Student: The target is a TfoX C-terminal domain-containing protein from Alphaproteobacteria, possibly just one domain of it.

Target sequence: MPSPVSTIRNLGPAMEAAFARVDINSAEELRDLGADAAYARLLENGQRPHFIGYYVIVMGLQGRPWNDCKGEEKKALRKRFDALKAAHMDVGLSELEKILDEIGVRR

The starting design is a 64-residue minibinder: MSEREEEALEEFIEAFEMFMDLFKEFLEDFLSNEEEDEADIELYMQILANMFQQMMEEFLEFLQ

The predicted pose of the binder on its target:
Amino acid sequence: MPSPVSTIRNLGPAMEAAFARVDINSAEELRDLGADAAYARLLENGQRPHFIGYYVIVMGLQGRPWNDCKGEEKKALRKRFDALKAAHMDVGLSELEKILDEIGVRR
Amino acid sequence: MSEREEEALEEFIEAFEMFMDLFKEFLEDFLSNEEEDEADIELYMQILANMFQQMMEEFLEFLQ
Repeated sequence: MPSPVSTIRNLGPAMEAAFARVDINSAEELRDLGADAAYARLLENGQRPHFIGYYVIVMGLQGRPWNDCKGEEKKALRKRFDALKAAHMDVGLSELEKILDEIGVRR
Repeated sequence: MSEREEEALEEFIEAFEMFMDLFKEFLEDFLSNEEEDEADIELYMQILANMFQQMMEEFLEFLQ
């Protein structure tokens, strides 16, 4: 039997429901995707980007309590979160740039 | 206060400071963004409550 998402450390019923809306219905599926891909799906589905949401997913998938992440590690997670947030906001521009490349407009 | 109790309190205070930093960062983002909906609010309130609960459980375990 697949394990519920809420069996992952730091993750509860509300996060489980959020992942269910994007067809991530088991801890195994979430672990296979990894934190960055899973969080990106939540953003694509309309969840507002907040660092704390990304943070608990990353720590949970590592099997670590949320308060283990300190100093430079937390800063690195913030940078990863900011990159995901920026990529989500720029998806429309990225698709336009791809089209311009295809019709021979360089740069 | 016993040595064990002092250690437990120090760990709790450190965790509480980390919690408050994360909570402050969340509130700053939340207050600057007027596009939040009720489902997202419920999610983040649960996340924050779970984090605080885990911190309290760790504190009580240190005392035992």

Where does it sit?

Tutor: Its two helices, joined by a loop, cover the target's Ile52, Tyr55, Val56 and Trp66, a patch bordered by basic residues such as Arg48, Lys70, Lys74 and Arg78. All structures and binding effects here are computed, with no experimental test. Each binder mutant is compared with the parent, the best design so far.

Student: What does D40W do, in the second helix?

Tutor: Asp40 rests against the target's Gln47. With tryptophan, predicted affinity decreases. The ring lies on target Arg48 and His50 and hydrogen-bonds to the Arg48 backbone, but perhaps this cannot repay losing an acid near that arginine.

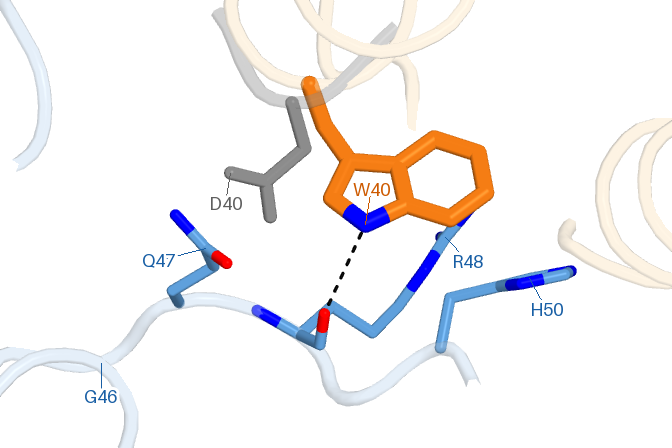
D40W with target Gly46, Gln47, Arg48 and His50; close-ups show the old side chain gray, the new orange and target residues blue. Dashes in these pictures mark polar contacts in a single prediction; the text counts only contacts that most of the models share.

Student: And E25R, in the first helix?

Tutor: Glu25 forms salt bridges with target Lys74 and Arg78. The mutant is expected to be a weaker binder. Both bridges vanish, and the new positive charge sits near Arg78, probably repelling it.

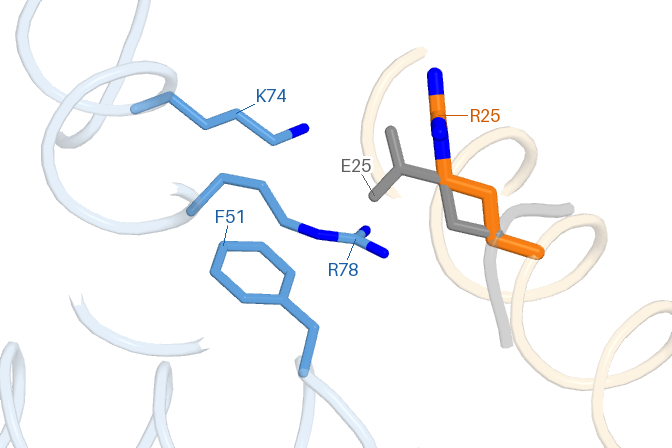
E25R with target Phe51, Lys74 and Arg78.

Student: What about E58D?

Tutor: Glu58, late in the second helix, hydrogen-bonds to target Asn67. Predicted affinity is about the same, so the parent stays. The shorter aspartate makes no steady contact, suggesting that bond matters little.

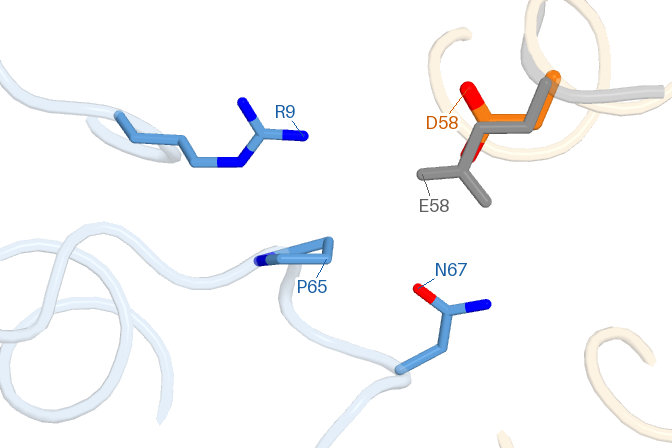
E58D with target Arg9, Pro65 and Asn67.

Student: How does L43F fare?

Tutor: Leu43, in the second helix, sits against target Ala14 and Met15. Predicted affinity increases, and this mutant becomes the parent. Phenylalanine keeps both contacts and reaches target Ala18 and Gln47, probably covering this largely nonpolar surface more fully. Binder Asp29 and Glu36 also gain salt bridges, to target Arg78 and Arg48 respectively.

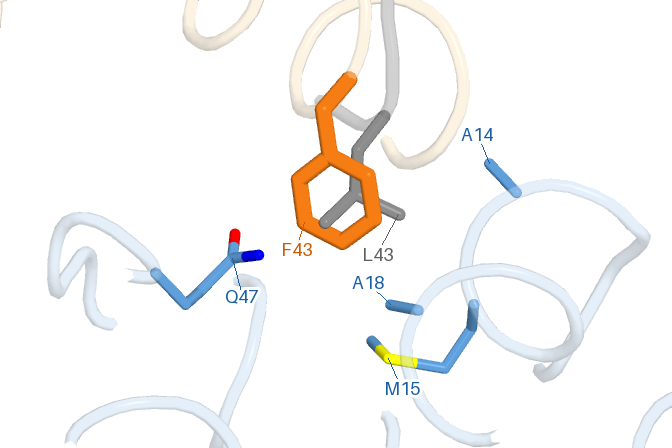
L43F with target Ala14, Met15, Ala18 and Gln47.

Student: What happens with A15R?

Tutor: The binder's Ala15, in the first helix, touches target Asn67. The mutation is a predicted loss. Arginine touches the same residue, while binder Tyr44 loses its packing on target Arg48. The local contacts offer no clear explanation.

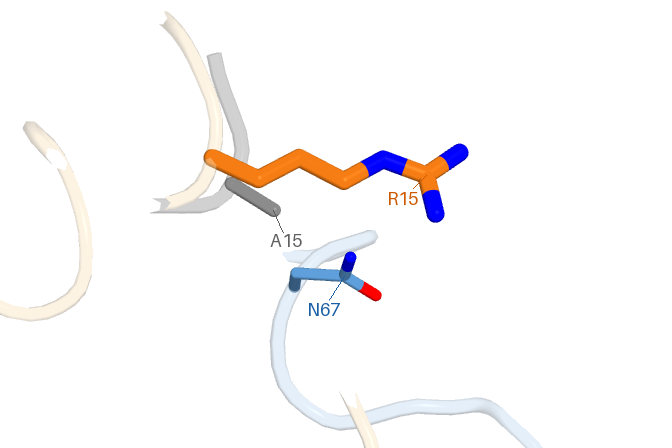
A15R with target Asn67.

Student: And L48A?

Tutor: The binder's Leu48, in the second helix, leans on target Ile52. Predicted affinity falls. Alanine has no steady contact, and binder Phe26 also loses Ile52, so the hydrophobic packing there probably loosens.

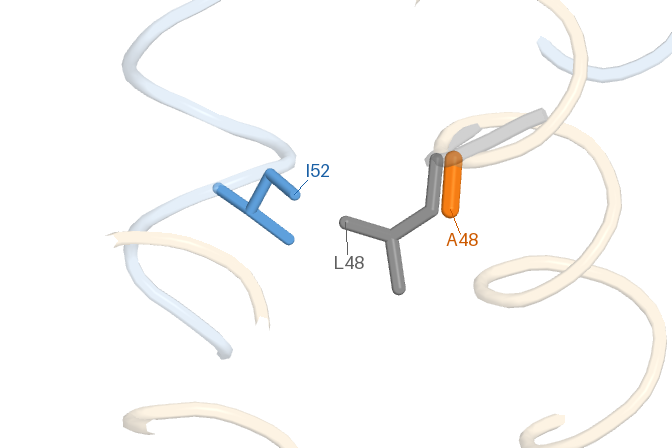
L48A with target Ile52.

Student: What about Y44T, one helical turn earlier?

Tutor: Tyr44 hydrogen-bonds to target Gln47 and the backbones of Arg48 and His50, and packs against Arg48, His50 and Ile52. We expect a weaker binder. Threonine only grazes His50 and Ile52; it keeps a hydroxyl but apparently lacks the reach to use it.

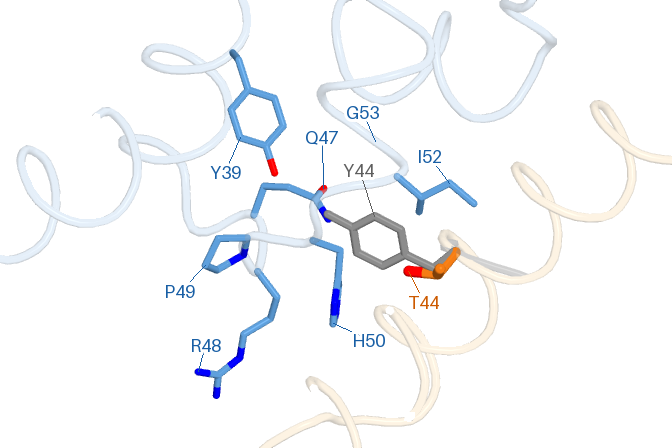
Y44T with target Tyr39, Gln47, Arg48, Pro49, His50, Ile52 and Gly53.

Student: What does E58S do?

Tutor: In this parent, Glu58 just brushes target Arg9, Pro65 and Asn67. There is no real predicted change. Serine, like aspartate, makes no steady contact, so the position seems peripheral.

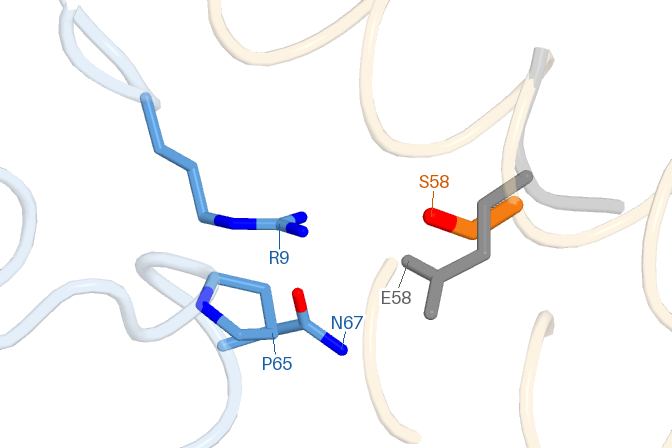
E58S with target Arg9, Pro65 and Asn67.

Student: And F30Y?

Tutor: Phe30, in the first helix, has only glancing contact with target His50. Predicted affinity holds level. Tyrosine's contact is equally faint, and its hydroxyl appears to find no target partner.

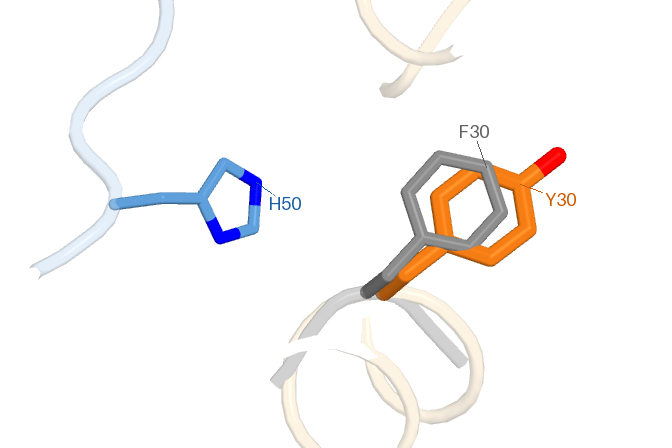
F30Y with target His50.

Student: How about E35P, in the loop?

Tutor: Glu35 skims target Arg48. The mutant is expected to bind about as well as the parent. Proline skims it too, and the loop seems to accommodate the stiffer backbone.

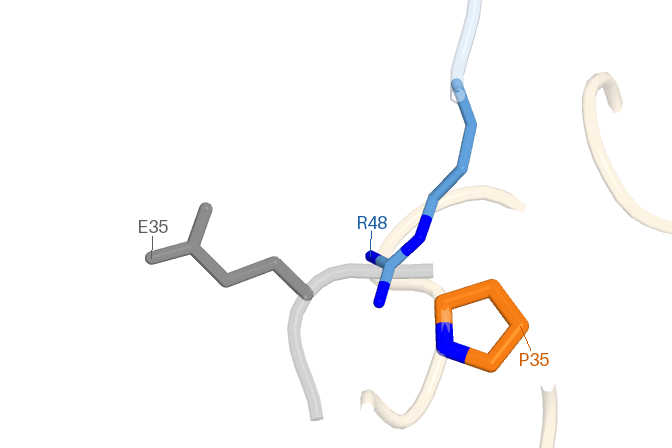
E35P with target Arg48, the old binder laid onto the new pose.

Student: What comes of F43S?

Tutor: Phe43 covers target Ala14, Met15, Ala18 and Gln47. Predicted affinity decreases. Serine scarcely reaches Ala14. The order of phenylalanine, leucine, then presumably serine suggests that this surface rewards hydrophobic bulk.

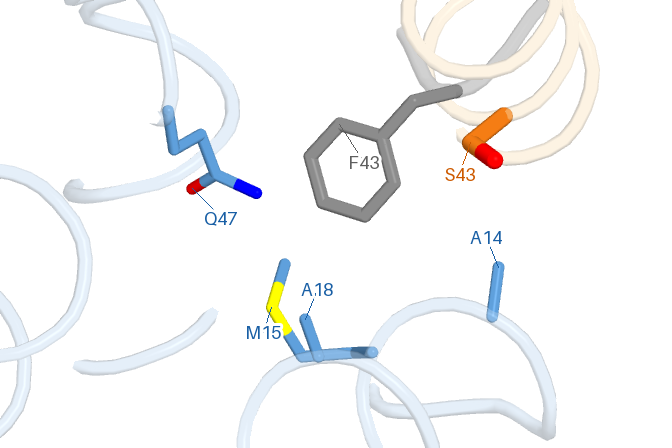
F43S with target Ala14, Met15, Ala18 and Gln47.

Student: And E35D?

Tutor: Glu35 still lies at the fringe of target Arg48. The prediction is essentially unchanged. Aspartate makes no steady contact, but in this parent there is apparently little to lose.

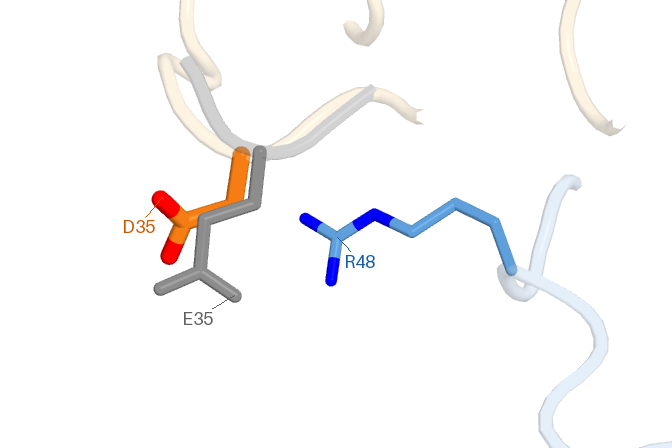
E35D with target Arg48.

Student: What about F19G?

Tutor: Phe19, in the first helix, packs against target Trp66. This is a predicted loss. Glycine leaves only a trace of that contact. Removing the aromatic packing is the likely cause, and glycine may also destabilize the helix.

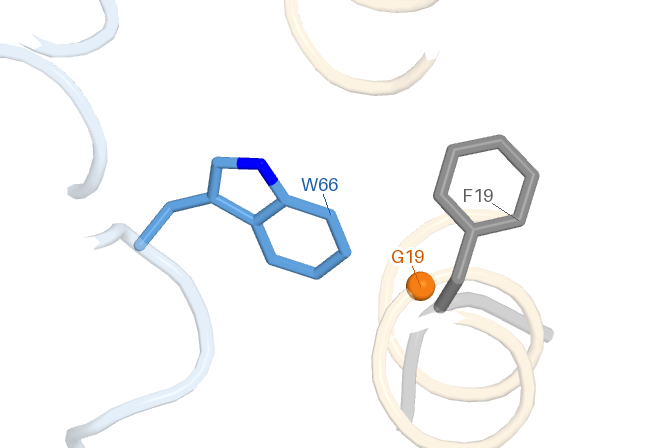
F19G with target Trp66.

Student: How does E36H fare?

Tutor: Glu36, in the loop, lies against target Arg48 and His50, forming a salt bridge with the first and a hydrogen bond with the second. The mutant is expected to bind more weakly. Histidine holds neither residue steadily, so it probably gives up those interactions without supplying a replacement.

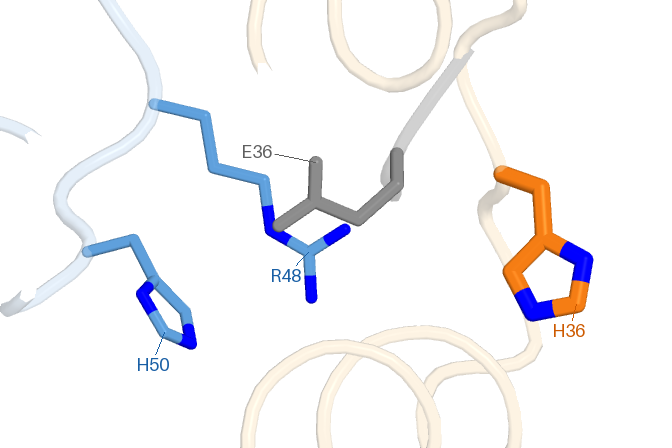
E36H with target Arg48 and His50.

Student: And E25Y?

Tutor: Glu25 still pairs with target Lys74 and Arg78. Predicted affinity drops. Tyrosine finds target Phe51 but forfeits both salt bridges. Since neutral and positive replacements both lose, the negative charge itself seems valuable.

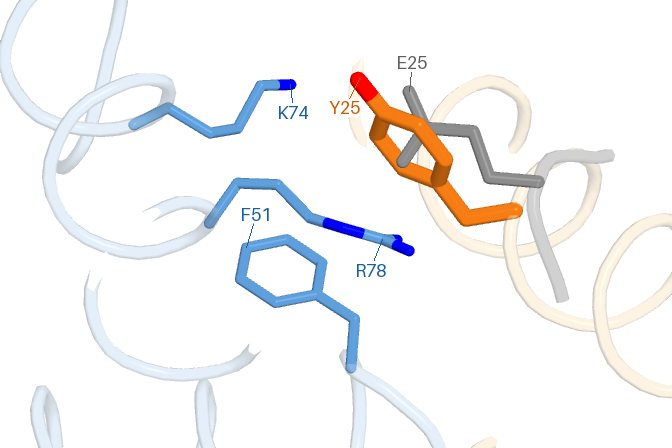
E25Y with target Phe51, Lys74 and Arg78.

Student: What does N33E do?

Tutor: Asn33, in the loop, hydrogen-bonds to target Arg48. Predicted affinity stays much the same, and the parent is kept. Glutamate forms salt bridges with target Arg48 and Lys85, but binder Glu36 stops packing on Arg48 and binder Tyr44 changes partners, so the shifts may cancel.

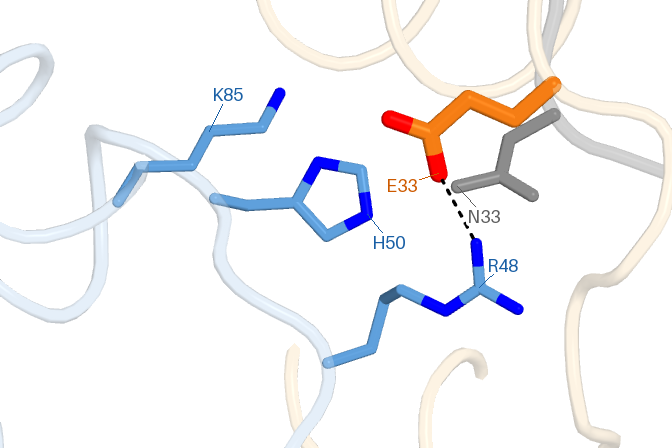
N33E with target Arg48, His50 and Lys85.

Student: What about L22D?

Tutor: Leu22, in the first helix, nestles among target Phe51, Ile52, Tyr55, Trp66 and Lys74. The result is a predicted gain, and the mutation is carried forward. Aspartate still touches Ile52 and Tyr55, and adds a hydrogen bond to Tyr55 and a salt bridge to Lys74, which binder Glu25 relinquishes. Burying a charge is usually costly, but these two polar partners plausibly compensate.

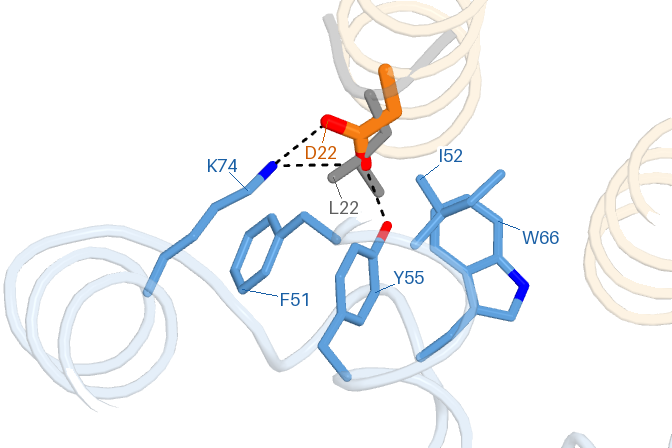
L22D with target Phe51, Ile52, Tyr55, Trp66 and Lys74.

Student: And E36F?

Tutor: Glu36 packs and forms a salt bridge with target Arg48, and hydrogen-bonds to target His50. This mutant is expected to be a stronger binder and becomes the parent. Phenylalanine loses the polar bonds but lies against Arg48, while binder Glu35 now packs on that arginine and forms a salt bridge to it. Unlike histidine in the earlier parent, it keeps a contact and its neighbor supplies the charge, which may explain the difference.

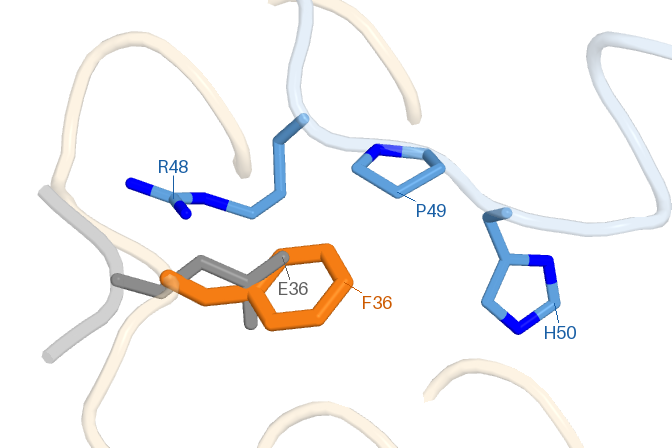
E36F with target Arg48, Pro49 and His50.

Student: What happens with E35G?

Tutor: Glu35 now engages target Arg48 through packing, a salt bridge and a backbone hydrogen bond. Predicted affinity decreases sharply, and the parent stays. The mutant cannot be placed reliably on the target, so its contacts are uncertain. Proline and aspartate are tolerated while Glu36 is present; with it gone, Glu35 may matter much more, or glycine may make the loop too flexible.

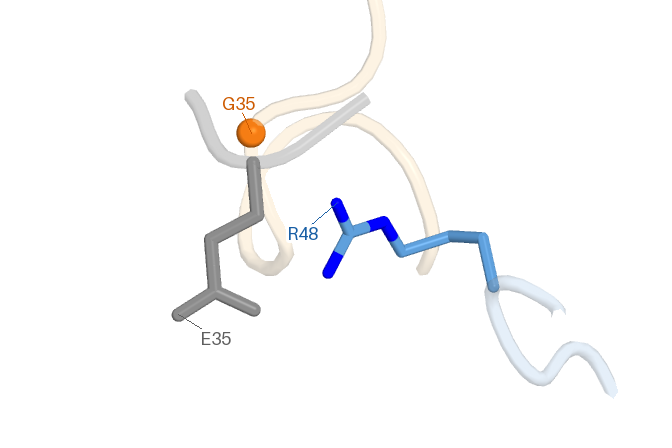
E35G with target Arg48, the mutant laid onto the earlier design's pose.

Student: Which design is best overall?

Tutor: The one carrying L43F, L22D and E36F. It is predicted to bind far more strongly than the starting design, and its interface is modeled with confidence.

Its sequence is: MSEREEEALEEFIEAFEMFMDDFKEFLEDFLSNEEFDEADIEFYMQILANMFQQMMEEFLEFLQ

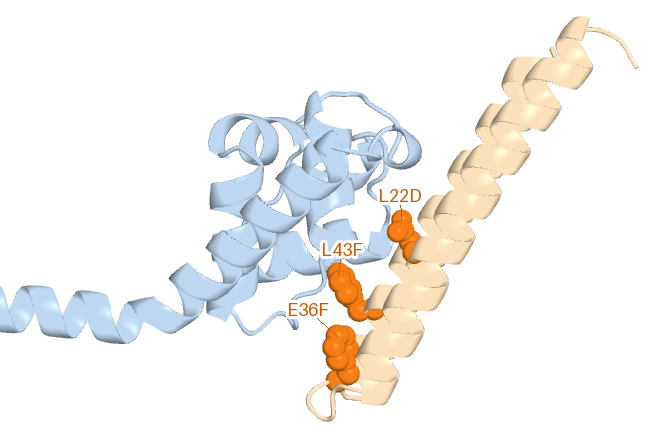
The final complex, target pale blue and binder pale orange, with side chains that differ from the start as orange spheres.

Student: So what does this target want from a binder?

Tutor: The predictions favor substantial nonpolar side chains on its hydrophobic surfaces: binder Phe43 over target Ala14, Met15 and Ala18, Phe19 against target Trp66, and Leu48 near target Ile52. Binder Tyr44 offers both a ring and hydrogen bonding to the target's Arg48 and His50.

They also favor acids facing specific basic residues: binder Asp22 at target Lys74 and Tyr55, and Glu25 at target Arg78. Around target Arg48, the preferred arrangement is an aromatic ring, binder Phe36, with the acids Glu35 and Asp40 nearby. Binder positions 30, 33 and 58 tolerate the substitutions tried.

In the binder, the predictions argue against small side chains at 19, 43, 44 and 48, removing the acid at 25, arginine at 15, tryptophan at 40, histidine at 36, and glycine at 35 beside Phe36.